Nanobody variants against a Bacteroidota sigma factor sensor

Target, the sensor of an ECF-type sigma factor from unclassified Bacteroidota (possibly one domain of it): MKIIVTLSLLAFLFTGVNAQPGEHHCKKREQIKAQKVAFLTEQLNLTVEEAQKFWPLYNDYTAKVEELEKERRKLVNQYDNDKGTLSDKEVAEIYVKLIEIDTKLFKTENEFRKDIKDILSIRKMMELQLAERKFKHELLNKIKHCGPGMPPE

Starting nanobody, numbered sequentially along the chain: QVQLVESGGGSAQPGGSLRLSCAVSGSISNIIAMGWFRQAPGKQRELVARITKVFDIINYADSVKGRFTISRDNGWNTVYLQSNSLKPEDSAVYYCNVGLLGLPGYSREDYWGQGTQVTVSS

In silico complex, binder last:
């Protein structure tokens, strides 16, 4: 069971005080989420009516994707850690589970597209696709070396 | 809210330059973008240049690319438009625009300056 974290991010968009030196070099997950909210709001030019309907759906969608990606990472890590001792049957079971996750990711994305179809114009739906790509690209381009499992800046 | 004060408009000869400035005061922590729009008589207001808070992504209207440059100070208190190689077609009222992240719904909330006239003699 996943708690939708929509309420946890709202108050911290602009808290600029950070006392710990090591945290200056890598952004925390919550800071990256806040940046994405600001970026999408600007890129999509979300009105009040659009935003009220869009964000609950988007947050639910991204939470589902995050959980599936977490499962995928666990399976890949299980193989990588144990590959010298896993049987071919056990490897095949991991591989099938990875394929099942890909299917669920595709279904989850399609359900999200269906959900927002009547909220955003087709142009804004395309702008969302573009903004997602831009955000990932810009985040990778501003990479500072961060610990394992943390997204780049 | 925010208050926007434009300056730097006026008259220019064709091929000349003007530097527009917009001072932004008030609750600036929620800024998500700043920019310049313009409106000539009988025309719709059009985007001239925009810079985003996240990643400093800059967009220009095709009609000004290579001639106009948008910039800002480090604190997001001022946005500038350096307008070079001016043409009579650039004559318009220029408006500073600031986009804020509206709360609680995370919508775009636009604020506009009063406008400053730019006139390029024909």
């Amino acid at each position: 069971m996943k708690i939708i974290v929509t309420l946890s991010l709202l108050a911290f968009l602009f808290t600029g005080v950070n006392a710990q030196p090591g945290e200056h070099h890598c952004k925390k997950r919550e800071q990256i989420k806040a940046q994405k909210v600001a970026f999408l709001t600007e890129q999509l030019n979300l009105t009040v009516e659009e935003a009220q309907k869009f964000w609950p759906l988007y947050n639910d969608y991204t939470a589902k994707v995050e959980e599936l990606e977490k499962e995928r990472r666990k399976l890949v890590n299980q193989y990588d850690n144990d590959k010298g001792t896993l049987s071919d049957k056990e490897v095949a079971e991991i591989y099938v589970k990875l394929i099942e996750i890909d299917t669920k990711l595709f279904k989850t994305e399609n359900e999200f597209r269906k959900d927002i179809k009547d909220i955003l114009s087709i142009r804004k739906m395309m702008e969302l696709q573009l903004a997602e790509r831009k955000f990932k690209h810009e985040l990778l381009n501003k990479i500072k070396h961060c610990g394992p499992g943390m997204p780049p800046e | 809210q925010v208050q926007l004060v434009e300056s730097g408009g006026g008259s220019a000869q064709p091929g000349g330059s003007l530097r527009l400035s917009c001072a932004v005061s008030g609750s600036i922590s929620n800024i998500i973008a700043m920019g310049w729009f313009r409106q000539a008589p009988g025309k719709q207001r059009e985007l001239v240049a925009r810079i985003t808070k996240v990643f400093d992504i800059i967009n220009y209207a095709d009609s000004v690319k290579g001639r106009f440059t948008i910039s800002r100070d480090n604190g997001w208190n001022t946005v500038y438009l350096q307008s070079n190689s001016l043409k009579p077609e650039d004559s318009a009222v220029y408006y500073c625009n600031v986009g804020l992240l509206g709360l609680p719904g995370y919508s775009r909330e636009d604020y506009w300056g009063q406008g400053t006239q730019v006139t390029v003699s024909s």

All structures and binding effects here, however plausible, were computed and not measured.

Variant 1. S29M, I32R, V54I and D110N came out far behind the starting design in the prediction. Binder I32 in CDR1 had rested against target A38, T41 and E42, and V54 in CDR2 against target Q35 and F39. The other two positions had made little or no contact. No reliable pose emerged, so arginine crowding the I32 site was only a possibility. The starting design remained the incumbent.

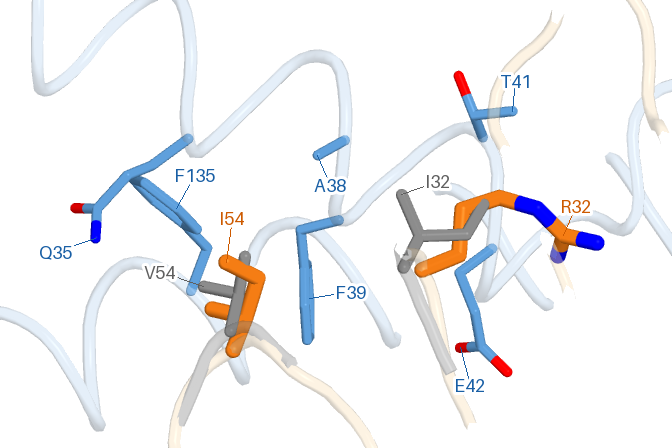
I32R and V54I overlaid on the earlier pose near target Q35, A38, F39, T41 and E42, with old side chains gray, new ones orange and target residues blue. Only one of the repeated predictions is pictured each time, with dashes for its possible hydrogen bonds; the discussion ignores those that don't recur across predictions.

Variant 2. With N30L, I32V and L101S, the modelled interaction got much weaker, and the incumbent stayed. Binder N30 had no lasting contact, but I32 and CDR3 residue L101 had both leaned on target T41. Shortening both may have uncovered that threonine, although the pose was too uncertain to tell.

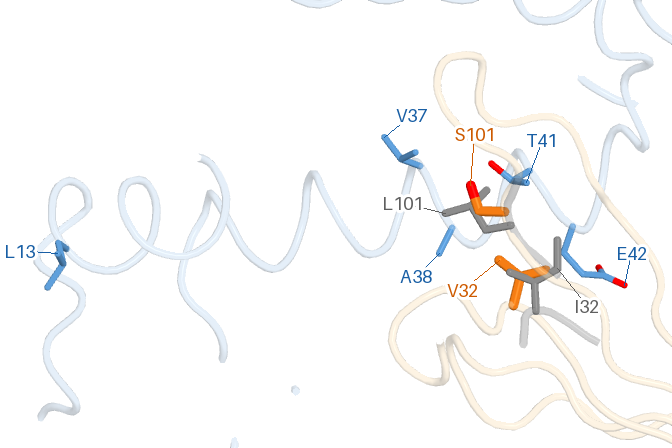
I32V and L101S near target V37, A38, T41 and E42.

Variant 3. A33K, V54S and S107R left the nanobody far behind in the prediction and were dropped. Binder A33 had sat against target E42, V54 against Q35 and F39, and S107 against T47 and V48. No dependable placement was found. Lysine could in principle pair with E42, but binder R50 and R108 already formed salt bridges there, perhaps leaving little room.

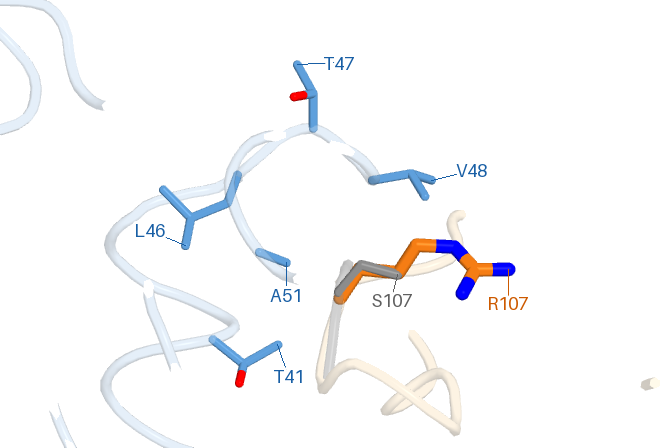
S107R near target L46, T47, V48 and A51.

Variant 4. F55G and G105N made the modelled interaction stronger, giving a new incumbent. Binder F55 had lain against target F39, F135, E138 and K142, whereas glycine merely grazed E138. In CDR3, G105 had only brushed target A51 and W55, while asparagine met V48 and Q52 and hydrogen-bonded to Q52. Binder T52 also gained packing against F39, and R108 against E42. These gains presumably outweighed the lost ring, but neither change was tested alone.

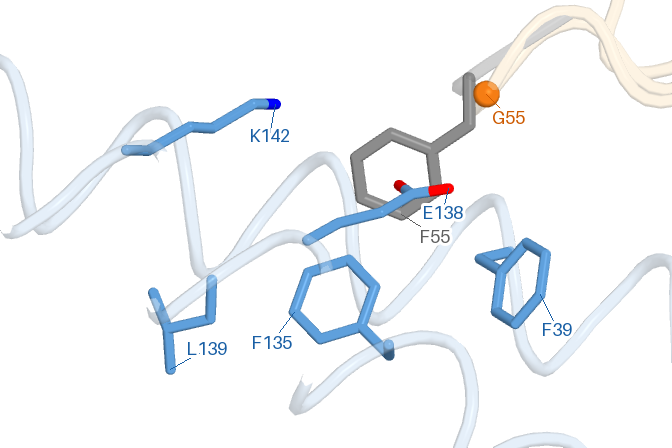
F55G near target F39, F135, E138 and K142.

Variant 5. The prediction put I32Y, V54W, S107Y and R108V far behind the incumbent, which was kept. Three modest side chains at the interface became bulky aromatics. Valine also could not reproduce the salt bridge from binder R108 to target E42. Crowding and lost charge pairing were both plausible causes, with no trustworthy pose to separate them.

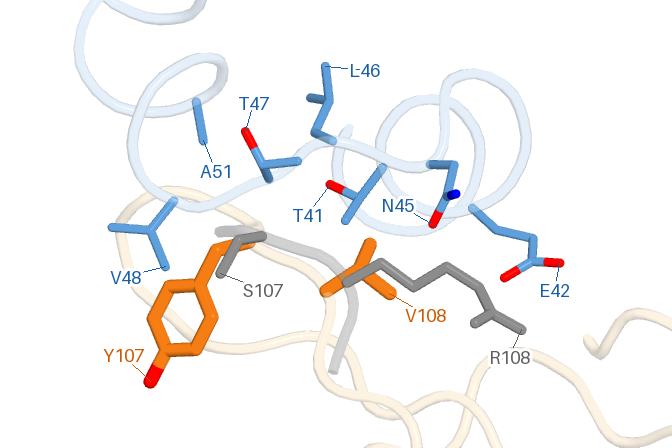
S107Y and R108V overlaid on the earlier pose near target E42, N45, L46, T47 and V48.

Variant 6. R50H, L101S, Y106R and S107V greatly weakened the modelled interaction and were not retained. Binder R50 had paired with target E42, L101 had covered T41, Y106 had lain against V37 and W55, and S107 against T47 and V48. Histidine is shorter than arginine and usually neutral, so the salt bridge was probably lost, but no convincing pose was available to check.

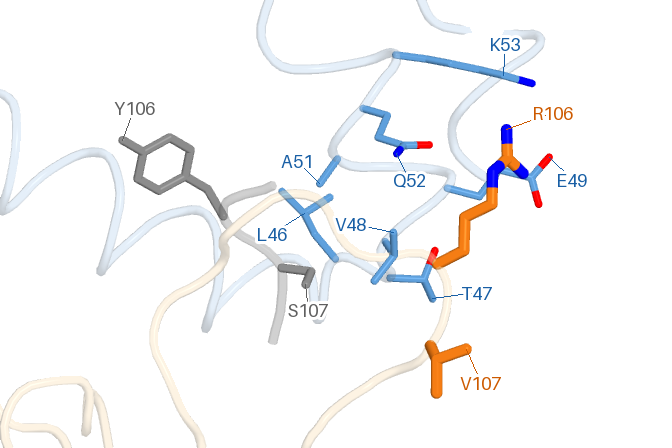
Y106R and S107V overlaid on the earlier pose near target T47, V48, A51 and Q52.

Variant 7. I32H, I57T and S107T came out far behind in the prediction, leaving the incumbent in place. Binder I57 in CDR2 had been touching target F39 and K134. Polar replacements there and at I32 may have suited these largely nonpolar contacts poorly. The binding pose was unresolved, and the effect of the extra methyl at binder position 107 stayed unknown.

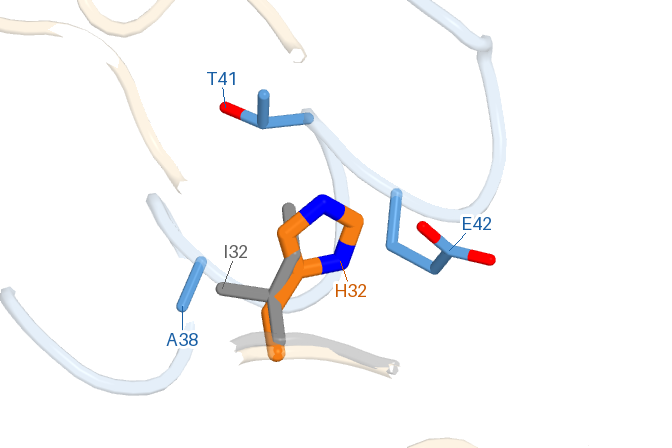
I32H overlaid on the earlier pose near target A38, T41 and E42.

Variant 8. With I32L, G55F and Y106R, the modelled interaction got stronger, and this variant became the incumbent. Restored binder F55 again met target F39, F135, E138 and K142, while T52 lost its packing on F39. L32 kept the isoleucine's partners. R106, like the tyrosine, lay against target V37 and W55 and hydrogen-bonded through its backbone to T41 and W55. Recovering the ring while keeping N105 was the likeliest source of the gain, though it was not isolated.

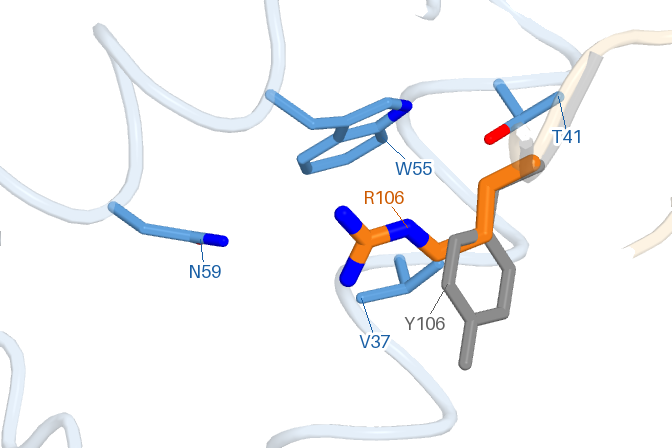
Y106R near target V37, T41 and W55.

Variant 9. F55R, R106W and R108Y fell far behind in the prediction and were discarded. They removed the binder ring beside target F39 and F135, swapped the side chain beside W55, and took an arginine away from E42. No pose could be trusted. As in variant 5, an uncharged residue at binder position 108 accompanied a large loss.

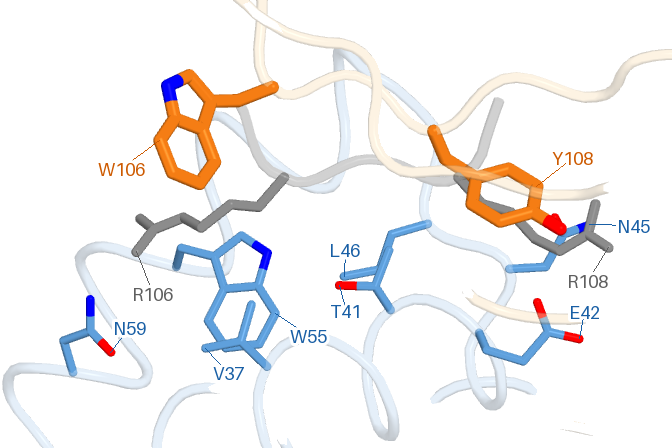
R106W and R108Y overlaid on the earlier pose near target V37, E42, N45 and W55.

Variant 10. The modelled interaction became much weaker with L32V, T52N, N105G and R106Y, so the incumbent stood. Binder V32 still met target A38 and E42 but no longer T41, and G105 gave up the V48 and Q52 contacts. Y106 kept the arginine's partners. N52 gained packing on target F39 and a hydrogen bond to Q43, apparently too little to compensate.

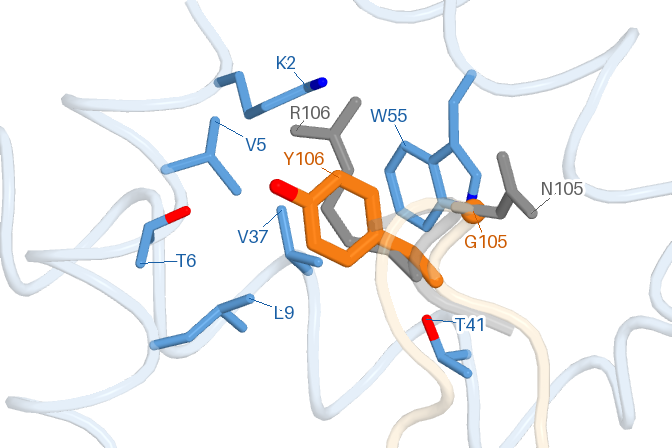
R106Y and N105G, with the old binder overlaid on the new pose, near target V37, T41 and W55.

Variant 11. N105L, R106P, S107V and E109L came out ahead in the prediction and formed the new incumbent. Binder L105 rested on target A51 and Q52, giving up the asparagine's hydrogen bond and V48 contact. P106 kept V37, W55 and the backbone bond to W55, but lost the bond to T41. V107 met V48 but not T47, L109 made no lasting contact, and R108 lost its backbone bond to target L46. The gain despite these losses might have reflected nonpolar burial or a stiffer loop; the contacts alone did not explain it.

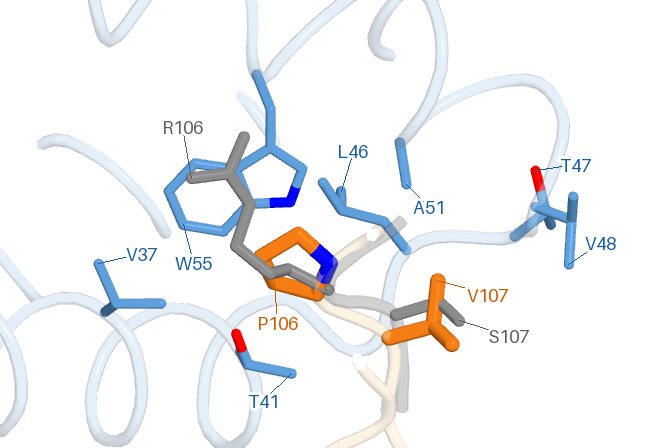
R106P and S107V near target V37, T41, V48 and W55.

Variant 12. L32V, T52D and P106L made the modelled interaction much weaker and were set aside. Binder V32 again lost target T41, while L106 kept the proline's contacts. D52 met target F39, placing an acid by an aromatic ring and near E42, probably an unfavorable setting. Binder L105 shifted from target A51 to V48, and R108 lost a hydrogen bond to N45. Binder R50 and V54 gained packing on E42 and A38, respectively.

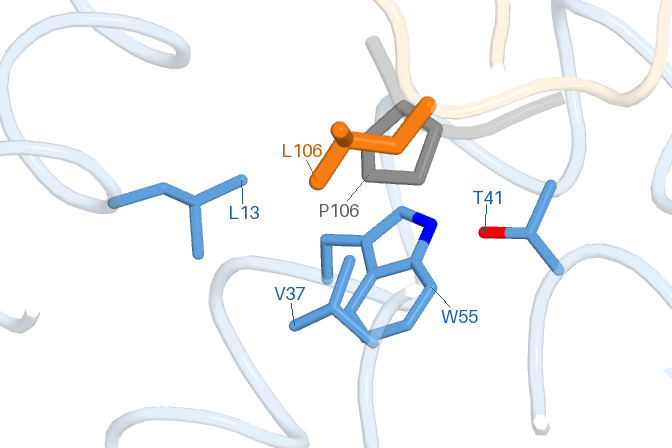
P106L, with the old binder overlaid on the new pose, near target V37, T41 and W55.

Variant 13. In the prediction, L32V, L101I and P106Y finished far behind, and the incumbent held. Binder I101 still touched target T41, but V32 did not. Y106 lay against target V37 and W55 without the backbone hydrogen bond, and L105 lost A51. Every variant with valine at binder position 32 had fared badly, suggesting it was too short, although it always came with other changes.

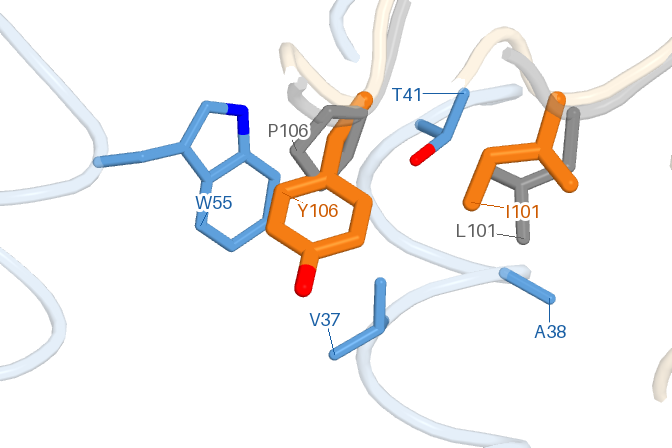
P106Y and L101I near target V37, A38, T41 and W55.

Variant 14. L32E, F55W, I57P and L101Y sharply weakened the modelled interaction and were not carried forward. Binder E32 put a negative charge where leucine had touched target E42. The other changes enlarged the ring beside target F135, constrained the backbone beside F39 and added bulk beside T41. Without a credible pose, repulsion and poor fit remained conjectures.

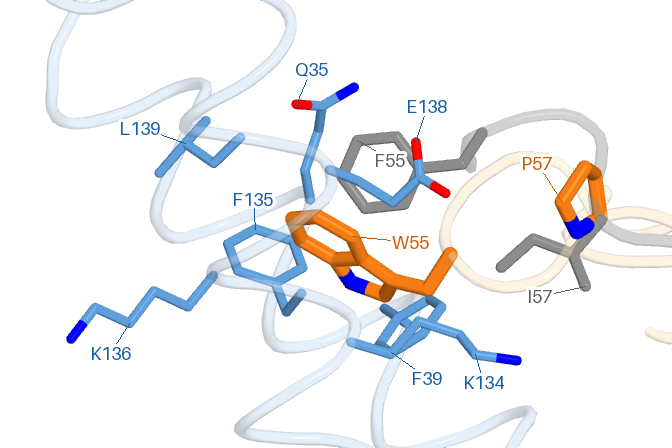
F55W and I57P overlaid on the earlier pose near target F39, F135 and E138.

Variant 15. T52N, F55A, I57D and R108T ended far behind in the prediction, and the incumbent was unchanged. Binder T52 had hardly touched the target, but F55 and I57 had both covered target F39. R108 had supplied a salt bridge to E42 and hydrogen bonds to its backbone and to N45. The replacements seemed unlikely to preserve these interactions, and no clear pose was obtained.

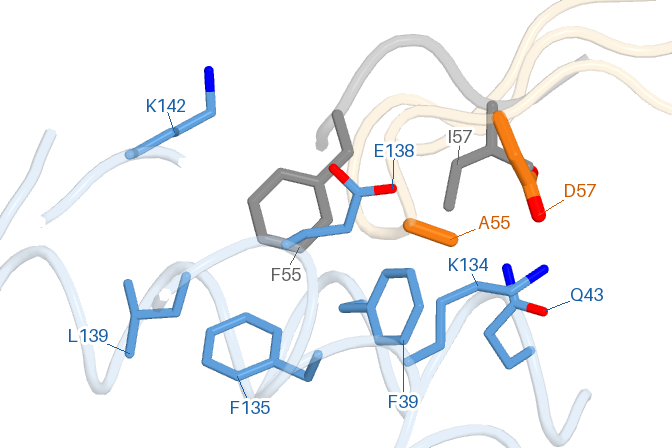
F55A and I57D overlaid on the earlier pose near target F39, F135, E138 and K142.

Variant 11 was the best overall, far ahead of the start in the prediction and with a confidently modelled interface. It differed from the start by I32L, G105L, Y106P, S107V and E109L.

Final sequence: QVQLVESGGGSAQPGGSLRLSCAVSGSISNILAMGWFRQAPGKQRELVARITKVFDIINYADSVKGRFTISRDNGWNTVYLQSNSLKPEDSAVYYCNVGLLGLPLPVRLDYWGQGTQVTVSS

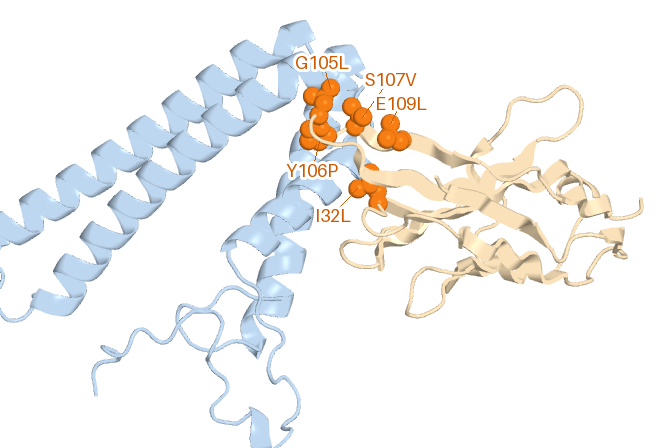
The whole final complex, with the target pale blue, the binder pale orange and side chains that differ from the start as orange spheres.

The predictions favored nonpolar cover over the target's helices, with positive charge at target E42. On the binder, that meant R50 and R108 for the salt bridges, a small A33, and L32 and L101 against target T41. Binder V54, F55 and I57 surrounded target F39, although F55 was dispensable in one improved variant. In CDR3, the favored combination placed L105 by target A51 and Q52, P106 by V37 and W55, and V107 by V48. Position 106 accepted quite different side chains, and every incumbent kept its backbone bond to W55.

The predictions disfavored variants that replaced R50 or R108, put short, charged or aromatic residues at binder position 32, or brought polar residues to 54 and 57. Because changes always came in groups, these preferences applied more firmly to combinations than to single residues.